A phenylalanine set in a loop was the most distinctive residue of this site on the target, an Mth938-like domain-containing protein. Near it lay a short, largely nonpolar helical surface and a strand, and the binder facing them was a helical minibinder of 69 residues.

Target sequence: MELNLERPGDYLFVRRGDARSVTVVDRVLTRSFVLARETLLEDWPVADVGAIAEAHIEAILALRPEVVLLGTGARQRFPAAAVMAAFLQRRVGIEVMDNAAASRTYNVLAGEGRRVVAAFILETGAG

Starting binder sequence: MSEFNEYLLEAFMYMKPDPKKARAILKELYRKIAAGEISGMYTPELKQEYMNFVKSFIAIAEAAIRAQQ

Predicted starting complex, target first:
């Protein structure tokens, strides 16, 4: 799906999401990505919550989030304490949840005009 | 923002200037999770994961308290 960012008031919404895929507008994503109201970052190669590194955190923070949602697949799983602290020390809330919950929560916050950034972890079934 | 995240943000505001207060906030969060007073912890495994995670930040606050003594 090519994301339509030209309409006034438009934002990228999640049509559906689970552990295997997340659909943003009309684009089906099967690899981990980062989503903001007007930005879709597909180059976020995090295969597992334990693999989140500084570069991945910096990519999220570069979008200047008010709050971060971390979708960890089928089940909620916390990242390392250092990862959480990196956001919290900058007064950025980070909520960890499964992908279905992250999809719904993102739509609510983005629909309210909040600067939400959602990072979705999708584990490749073939990998 | 979830009640869980609100507690964490508040605790982190105090971690440097008042780590005793940060610890108190985190201990209250731990108590609320253990008592089932925080929503969104639908399985015993999730509840334990949240509790273990909060213990990590309590330990950080306790180390900060000792460093100021």
């Amino acid at each position: 799906m090519e994301l339509n960012l030209e309409r006034p008031g438009d934002y990228l919404f999640v049509r559906r999401g689970d552990a295997r895929s997340v659909t943003v507008v009309d684009r089906v994503l099967t690899r981990s990505f980062v989503l903001a109201r007007e930005t879709l970052l597909e180059d976020w190669p995090v295969a597992d919550v334990g693999a989140i590194a500084e570069a991945h955190i910096e990519a999220i923070l570069a979008l200047r989030p008010e709050v971060v949602l971390l979708g960890t697949g089928a089940r909620q799983r916390f990242p390392a304490a250092a990862v959480m602290a990196a956001f919290l020390q900058r007064r950025v809330g980070i909520e960890v949840m499964d992908n279905a919950a992250a999809s719904r929560t993102y739509n609510v916050l983005a629909g309210e005009g909040r600067r939400v950034v959602a990072a979705f972890i999708l584990e490749t079934g073939a990998g | 923002m979830s009640e869980f995240n609100e507690y964490l943000l508040e605790a982190f505001m105090y971690m440097k200037p008042d780590p005793k207060k940060a610890r108190a906030i985190l201990k209250e969060l731990y108590r609320k999770i253990a008592a089932g007073e925080i929503s969104g912890m639908y399985t015993p495994e999730l509840k334990q994961e949240y509790m273990n995670f909060v213990k990590s930040f309590i330990a950080i606050a306790e180390a900060a308290i000792r460093a100021q003594q």

Each trial placed one mutation in the parent sequence, meaning the best binder design up to that point. Every structure, gain, loss and tie described here was computed rather than measured.

## Trial 1: Ser2Lys

The Ser2Lys mutation was predicted to compromise affinity for the target, and it was set aside. Ser2, in the binder's opening loop, had hydrogen-bonded to Glu95 on the target strand through both its backbone and its side chain. With lysine, the binder could not be placed reliably. A positive charge beside a glutamate looks attractive, but the long, flexible lysine probably could not reproduce the close geometry of serine's hydroxyl.

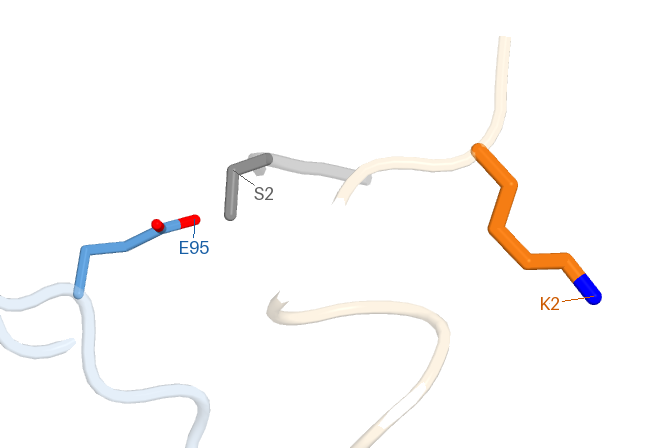
Ser2Lys laid onto the parent's pose, with the old side chain in gray, the new one in orange and target Glu95 in blue. Here and below, any dashes link polar atoms that lie close in one sampled model; the text follows the consensus of the predictions, so the two can differ.

## Trial 2: Tyr50Phe

The Tyr50Phe variant was dropped, as it was modelled to bind the target worse. Tyr50, on binder helix 3, had rested against target Gln76 and Phe78, whereas the variant had no dependable binding geometry. Phenylalanine kept the ring and lacked only the hydroxyl, which suggested that a polar group was useful beside this target loop.

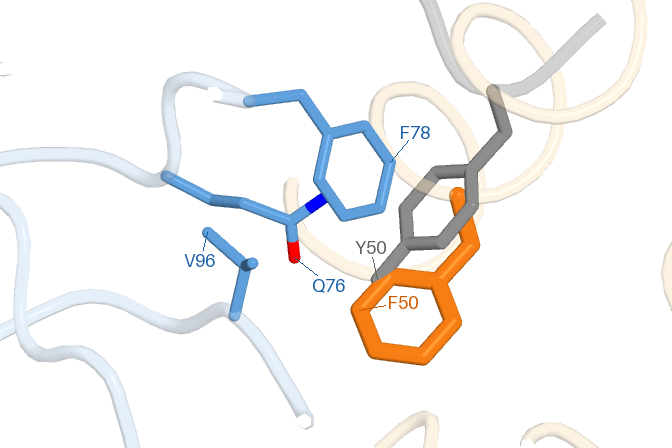
Tyr50Phe with target Gln76, Phe78 and Val96.

## Trial 3: Leu46Val

The binder with Leu46Val was a far stronger predicted hit than the parent sequence, and the mutation was carried forward. Leucine on helix 3 had packed against target Gln76, which the shorter valine only grazed. Elsewhere, binder Asn5 traded its packing against target Glu95 for Leu88, and binder Phe12 gained contact with target Met84. Less bulk beside the polar glutamine may have let helix 1 settle better onto the target's nonpolar surface.

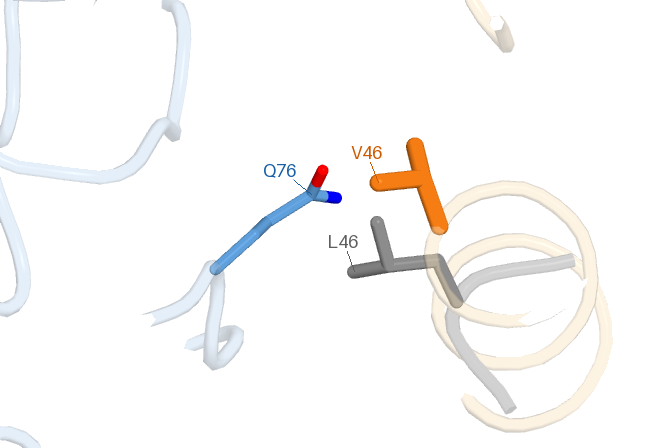
Leu46Val beside target Gln76.

## Trial 4: Phe12Asn

In summary, Phe12Asn was a large predicted setback, so phenylalanine stayed. From binder helix 1, its ring had covered Met84, Ala85, Leu88 and Gln89 on the target helix. The asparagine variant yielded no trustworthy complex. A small amide is costly to strip of water and offers little nonpolar surface, which probably made it a poor partner for this patch.

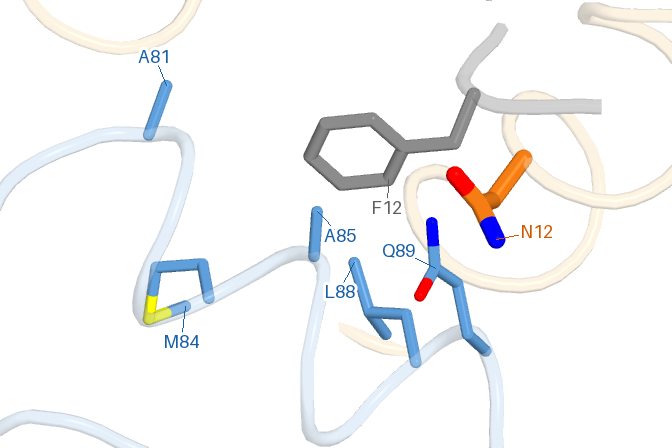
Phe12Asn with target Ala81, Met84, Ala85, Leu88 and Gln89.

## Trial 5: Asn5His

Consider Asn5His, which sharply worsened predicted binding and was discarded. Asn5, on binder helix 1, had touched target Leu88 and hydrogen-bonded to the backbone of target Ile94. With histidine, the binder's placement became uncertain. A strand backbone has little freedom to adjust to a new partner, so the bulkier ring likely failed to present a polar atom where the amide had.

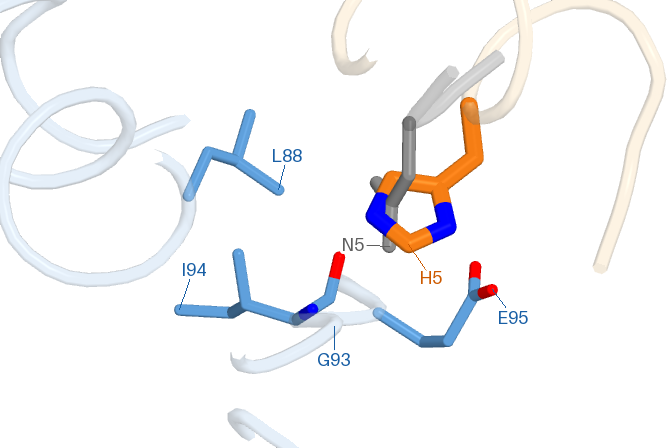
Asn5His with target Leu88, Gly93, Ile94 and Glu95.

## Trial 6: Ser2Ala

If tested, Ser2Ala was expected to come out far behind the parent sequence, which was retained. Alanine removed the hydroxyl that had linked the binder's opening loop to target Glu95, and no convincing bound arrangement emerged. Since both a small residue and a large one had fared worse here, the hydrogen bond seemed a better explanation than size alone.

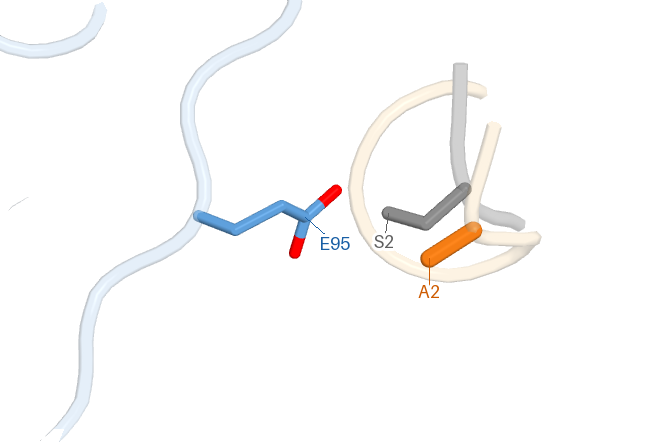
Ser2Ala laid onto the parent's pose, beside target Glu95.

## Trial 7: Glu49Leu

The Glu49Leu mutation compromised computed affinity and was not kept. In this parent, Glu49 on helix 3 only brushed target Gln76 and Phe78. Leucine packed against both, but binder Phe12 lost its contact with target Met84. Closer packing at one spot may therefore have disturbed the fit at another, and leucine also gave up any capacity for side-chain hydrogen bonding to the target loop.

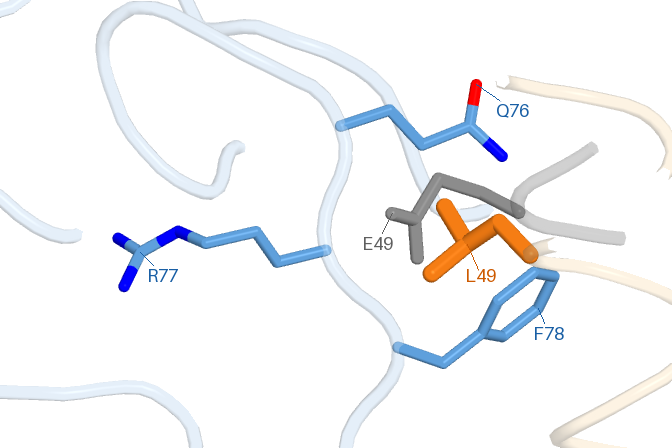
Glu49Leu with target Gln76, Arg77 and Phe78.

## Trial 8: Ile60Glu

The Ile60Glu variant was a keeper, predicted to bind the target far better, and Glu60 joined Val46 in the parent sequence. Old and new side chains alike made only glancing contact from helix 3 to target Ala81, so the contacts did not explain the gain. One possibility was that glutamate, which suits both helices and water, sat more comfortably than isoleucine at the rim of the interface.

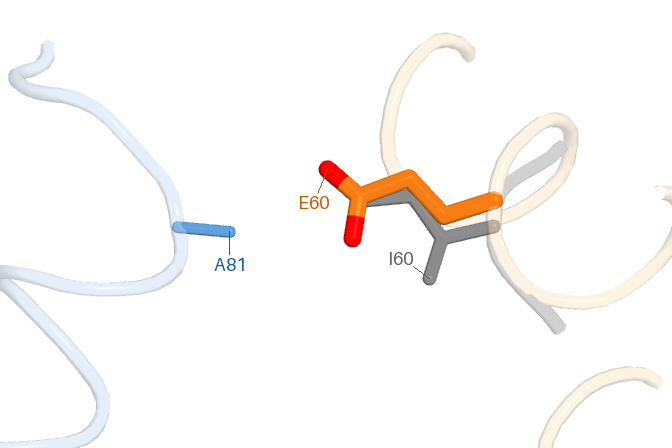
Ile60Glu beside target Ala81.

## Trial 9: Phe57Val

The binder with Phe57Val was modelled as a stronger hit than the parent sequence and took its place. The phenylalanine on helix 3 had pressed against target Ala81, while valine scarcely reached it. As at binder position 46, less contact came with a better prediction. The large ring may have crowded the target helix, although no new contact appeared to support that reading.

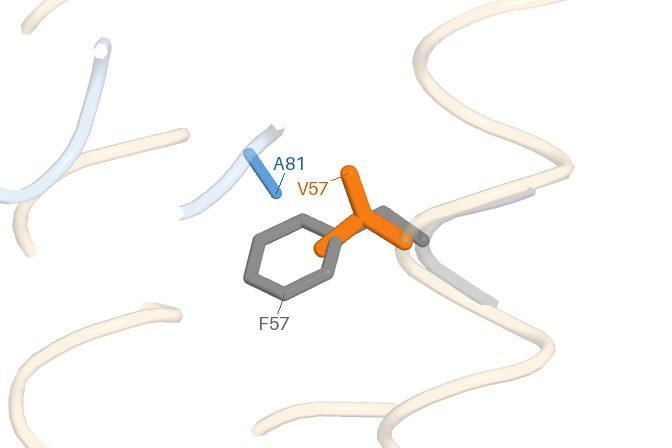
Phe57Val beside target Ala81.

## Trial 10: Phe12Ile

Phe12Ile amounted to a neutral change in predicted binding, and the parent sequence stood. The ring on binder helix 1 had by now come to lie over target Ala81, Met84, Ala85 and Leu88, whereas isoleucine met Ala85 and Gln89. Set beside the asparagine result, this suggested that the position needed a sizeable hydrophobic side chain, though not necessarily an aromatic one.

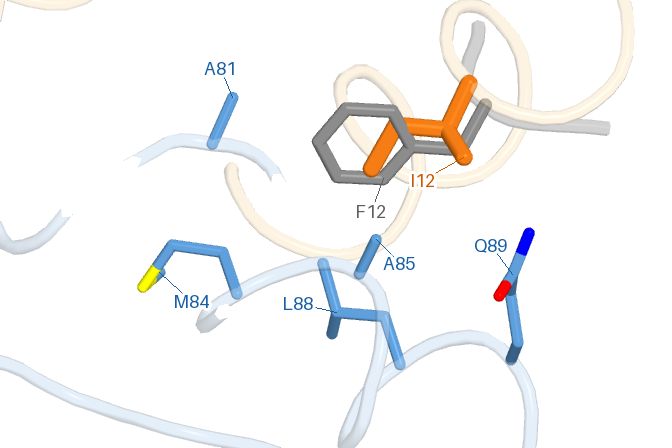
Phe12Ile with target Ala81, Met84, Ala85, Leu88 and Gln89.

## Trial 11: Val46Ile

Consider Val46Ile, which left modelled binding about where it was and was not adopted. Like valine, isoleucine on helix 3 only skimmed target Gln76. Because isoleucine is as large as the original leucine, size alone was unlikely to explain the earlier gain. Shape offered a better account, since valine and isoleucine both branch next to the backbone, while leucine carries its bulk farther out.

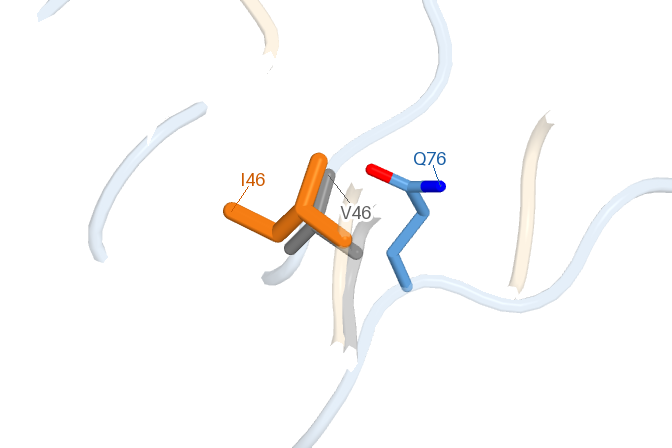
Val46Ile beside target Gln76.

## Trial 12: Tyr50Lys

If tested, Tyr50Lys was expected to finish level with the parent sequence, so tyrosine remained. Lysine on helix 3 still packed against target Phe78 and formed a hydrogen bond to target Gln76, as did the backbone of binder Val46. In exchange, binder Glu49 lost contacts it held in this parent, namely packing against target Arg77 and a hydrogen bond to the Phe78 backbone. The gains and losses plausibly cancelled.

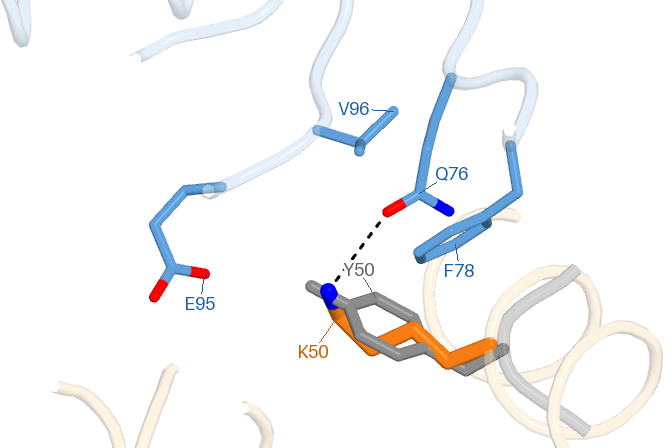
Tyr50Lys with target Gln76, Phe78, Glu95 and Val96.

## Trial 13: Tyr50His

The Tyr50His mutation spared predicted affinity without improving it, and was not carried forward. Histidine likewise hydrogen-bonded to target Gln76 and lay against Phe78, while binder Glu49 lost the same contacts as with lysine. Tyrosine, lysine and histidine all combine packing surface with a polar group. That could explain why only phenylalanine fell behind, although it was tried in an earlier parent.

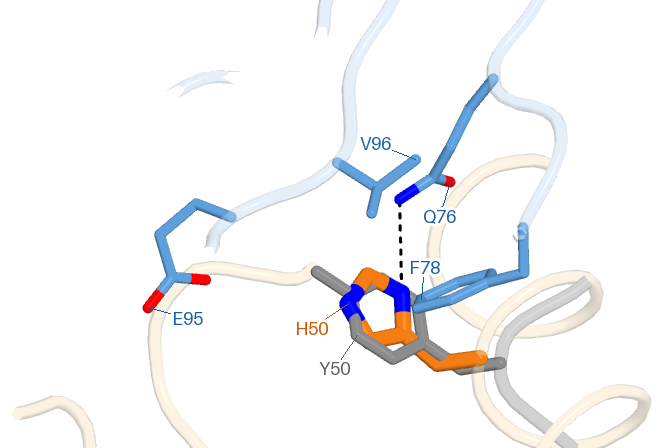
Tyr50His with target Gln76, Phe78, Glu95 and Val96.

## Trial 14: Gln48Glu

The Gln48Glu variant brought no computed gain or loss, leaving the parent sequence unchanged. Neither residue at this helix 3 position made lasting contact with the target. The added negative charge was probably too remote to matter, which also argued against net charge alone as the reason for the gain from Ile60Glu.

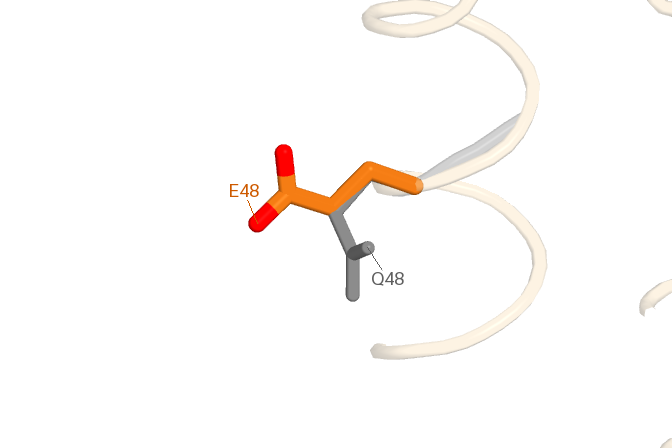
Gln48Glu, with no target residue near enough to be drawn.

## Trial 15: Met13Phe

The binder with Met13Phe was predicted to be a comparable hit to the parent sequence, and methionine was kept. Although the position adjoined Phe12 on binder helix 1, neither side chain engaged the target consistently. Successive residues in a helix point about a hundred degrees apart, so the new ring was presumably turned away from the surface its neighbour covered.

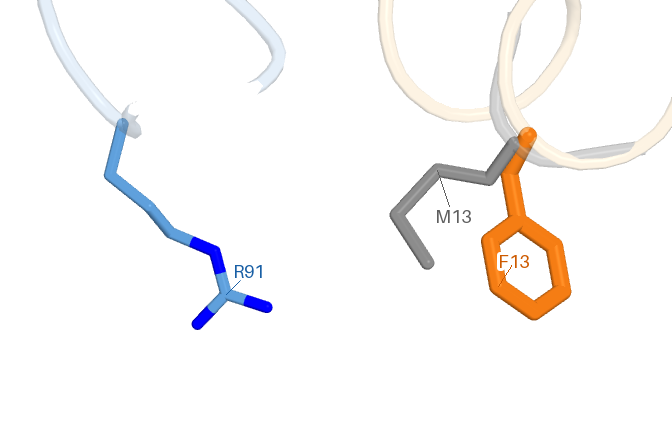
Met13Phe with target Arg91.

## Trial 16: Ser2Arg

In summary, Ser2Arg was a predicted setback, and serine stayed in the opening loop. Arginine made only faint contact with target Glu95 in place of the hydrogen bond, and binder Met1 came away from target Gly93. Together with lysine and alanine, this pointed to a need for a short, well-placed hydrogen-bonding group that opposite charge could not replace.

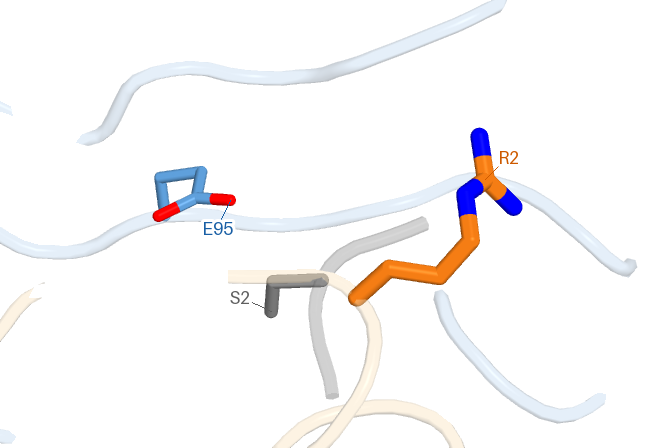
Ser2Arg beside target Glu95.

## What the target wanted from a binder

The best design carried Leu46Val, Phe57Val and Ile60Glu, all on helix 3. It was predicted to bind far better than the starting binder, and its interface was modelled with confidence.

Final binder sequence: MSEFNEYLLEAFMYMKPDPKKARAILKELYRKIAAGEISGMYTPEVKQEYMNFVKSVIAEAEAAIRAQQ

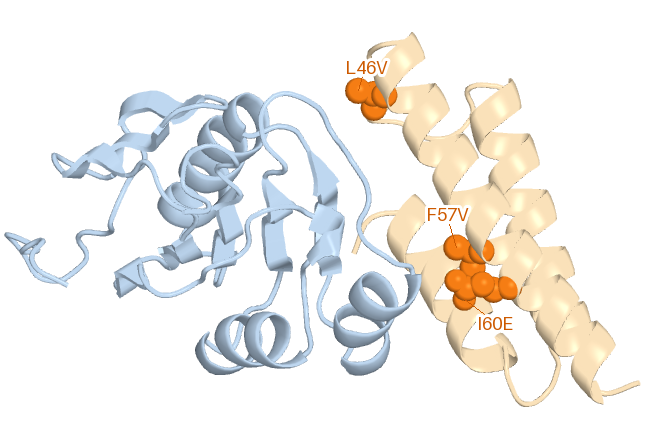
The whole final complex, with the target in pale blue, the binder in pale orange and the side chains that differ from the start as orange spheres.

Along the target strand, the predictions favored short polar side chains, with binder Ser2 hydrogen-bonding to Glu95 and binder Asn5 to the backbone of Ile94. Against the target helix, they favored a substantial hydrophobic residue at binder position 12, either phenylalanine or isoleucine. Binder Leu8 and Leu9 added packing around target Leu88, and binder Phe4 and Phe53 met target Phe78, but these positions were never varied.

Beside the target's Phe78 loop, the predictions favored residues able both to pack and to offer a polar group: glutamate over leucine at binder position 49, and tyrosine, lysine or histidine at 50. At the margins they preferred light contact, with valine or isoleucine at 46, valine at 57 and glutamate at 60, while the mutations at 13 and 48 made little difference. The choices to avoid, by these predictions, were alanine or a long basic residue at 2, histidine at 5, a small polar residue at 12, purely nonpolar replacements at 49 and 50, and leucine at 46, phenylalanine at 57 or isoleucine at 60.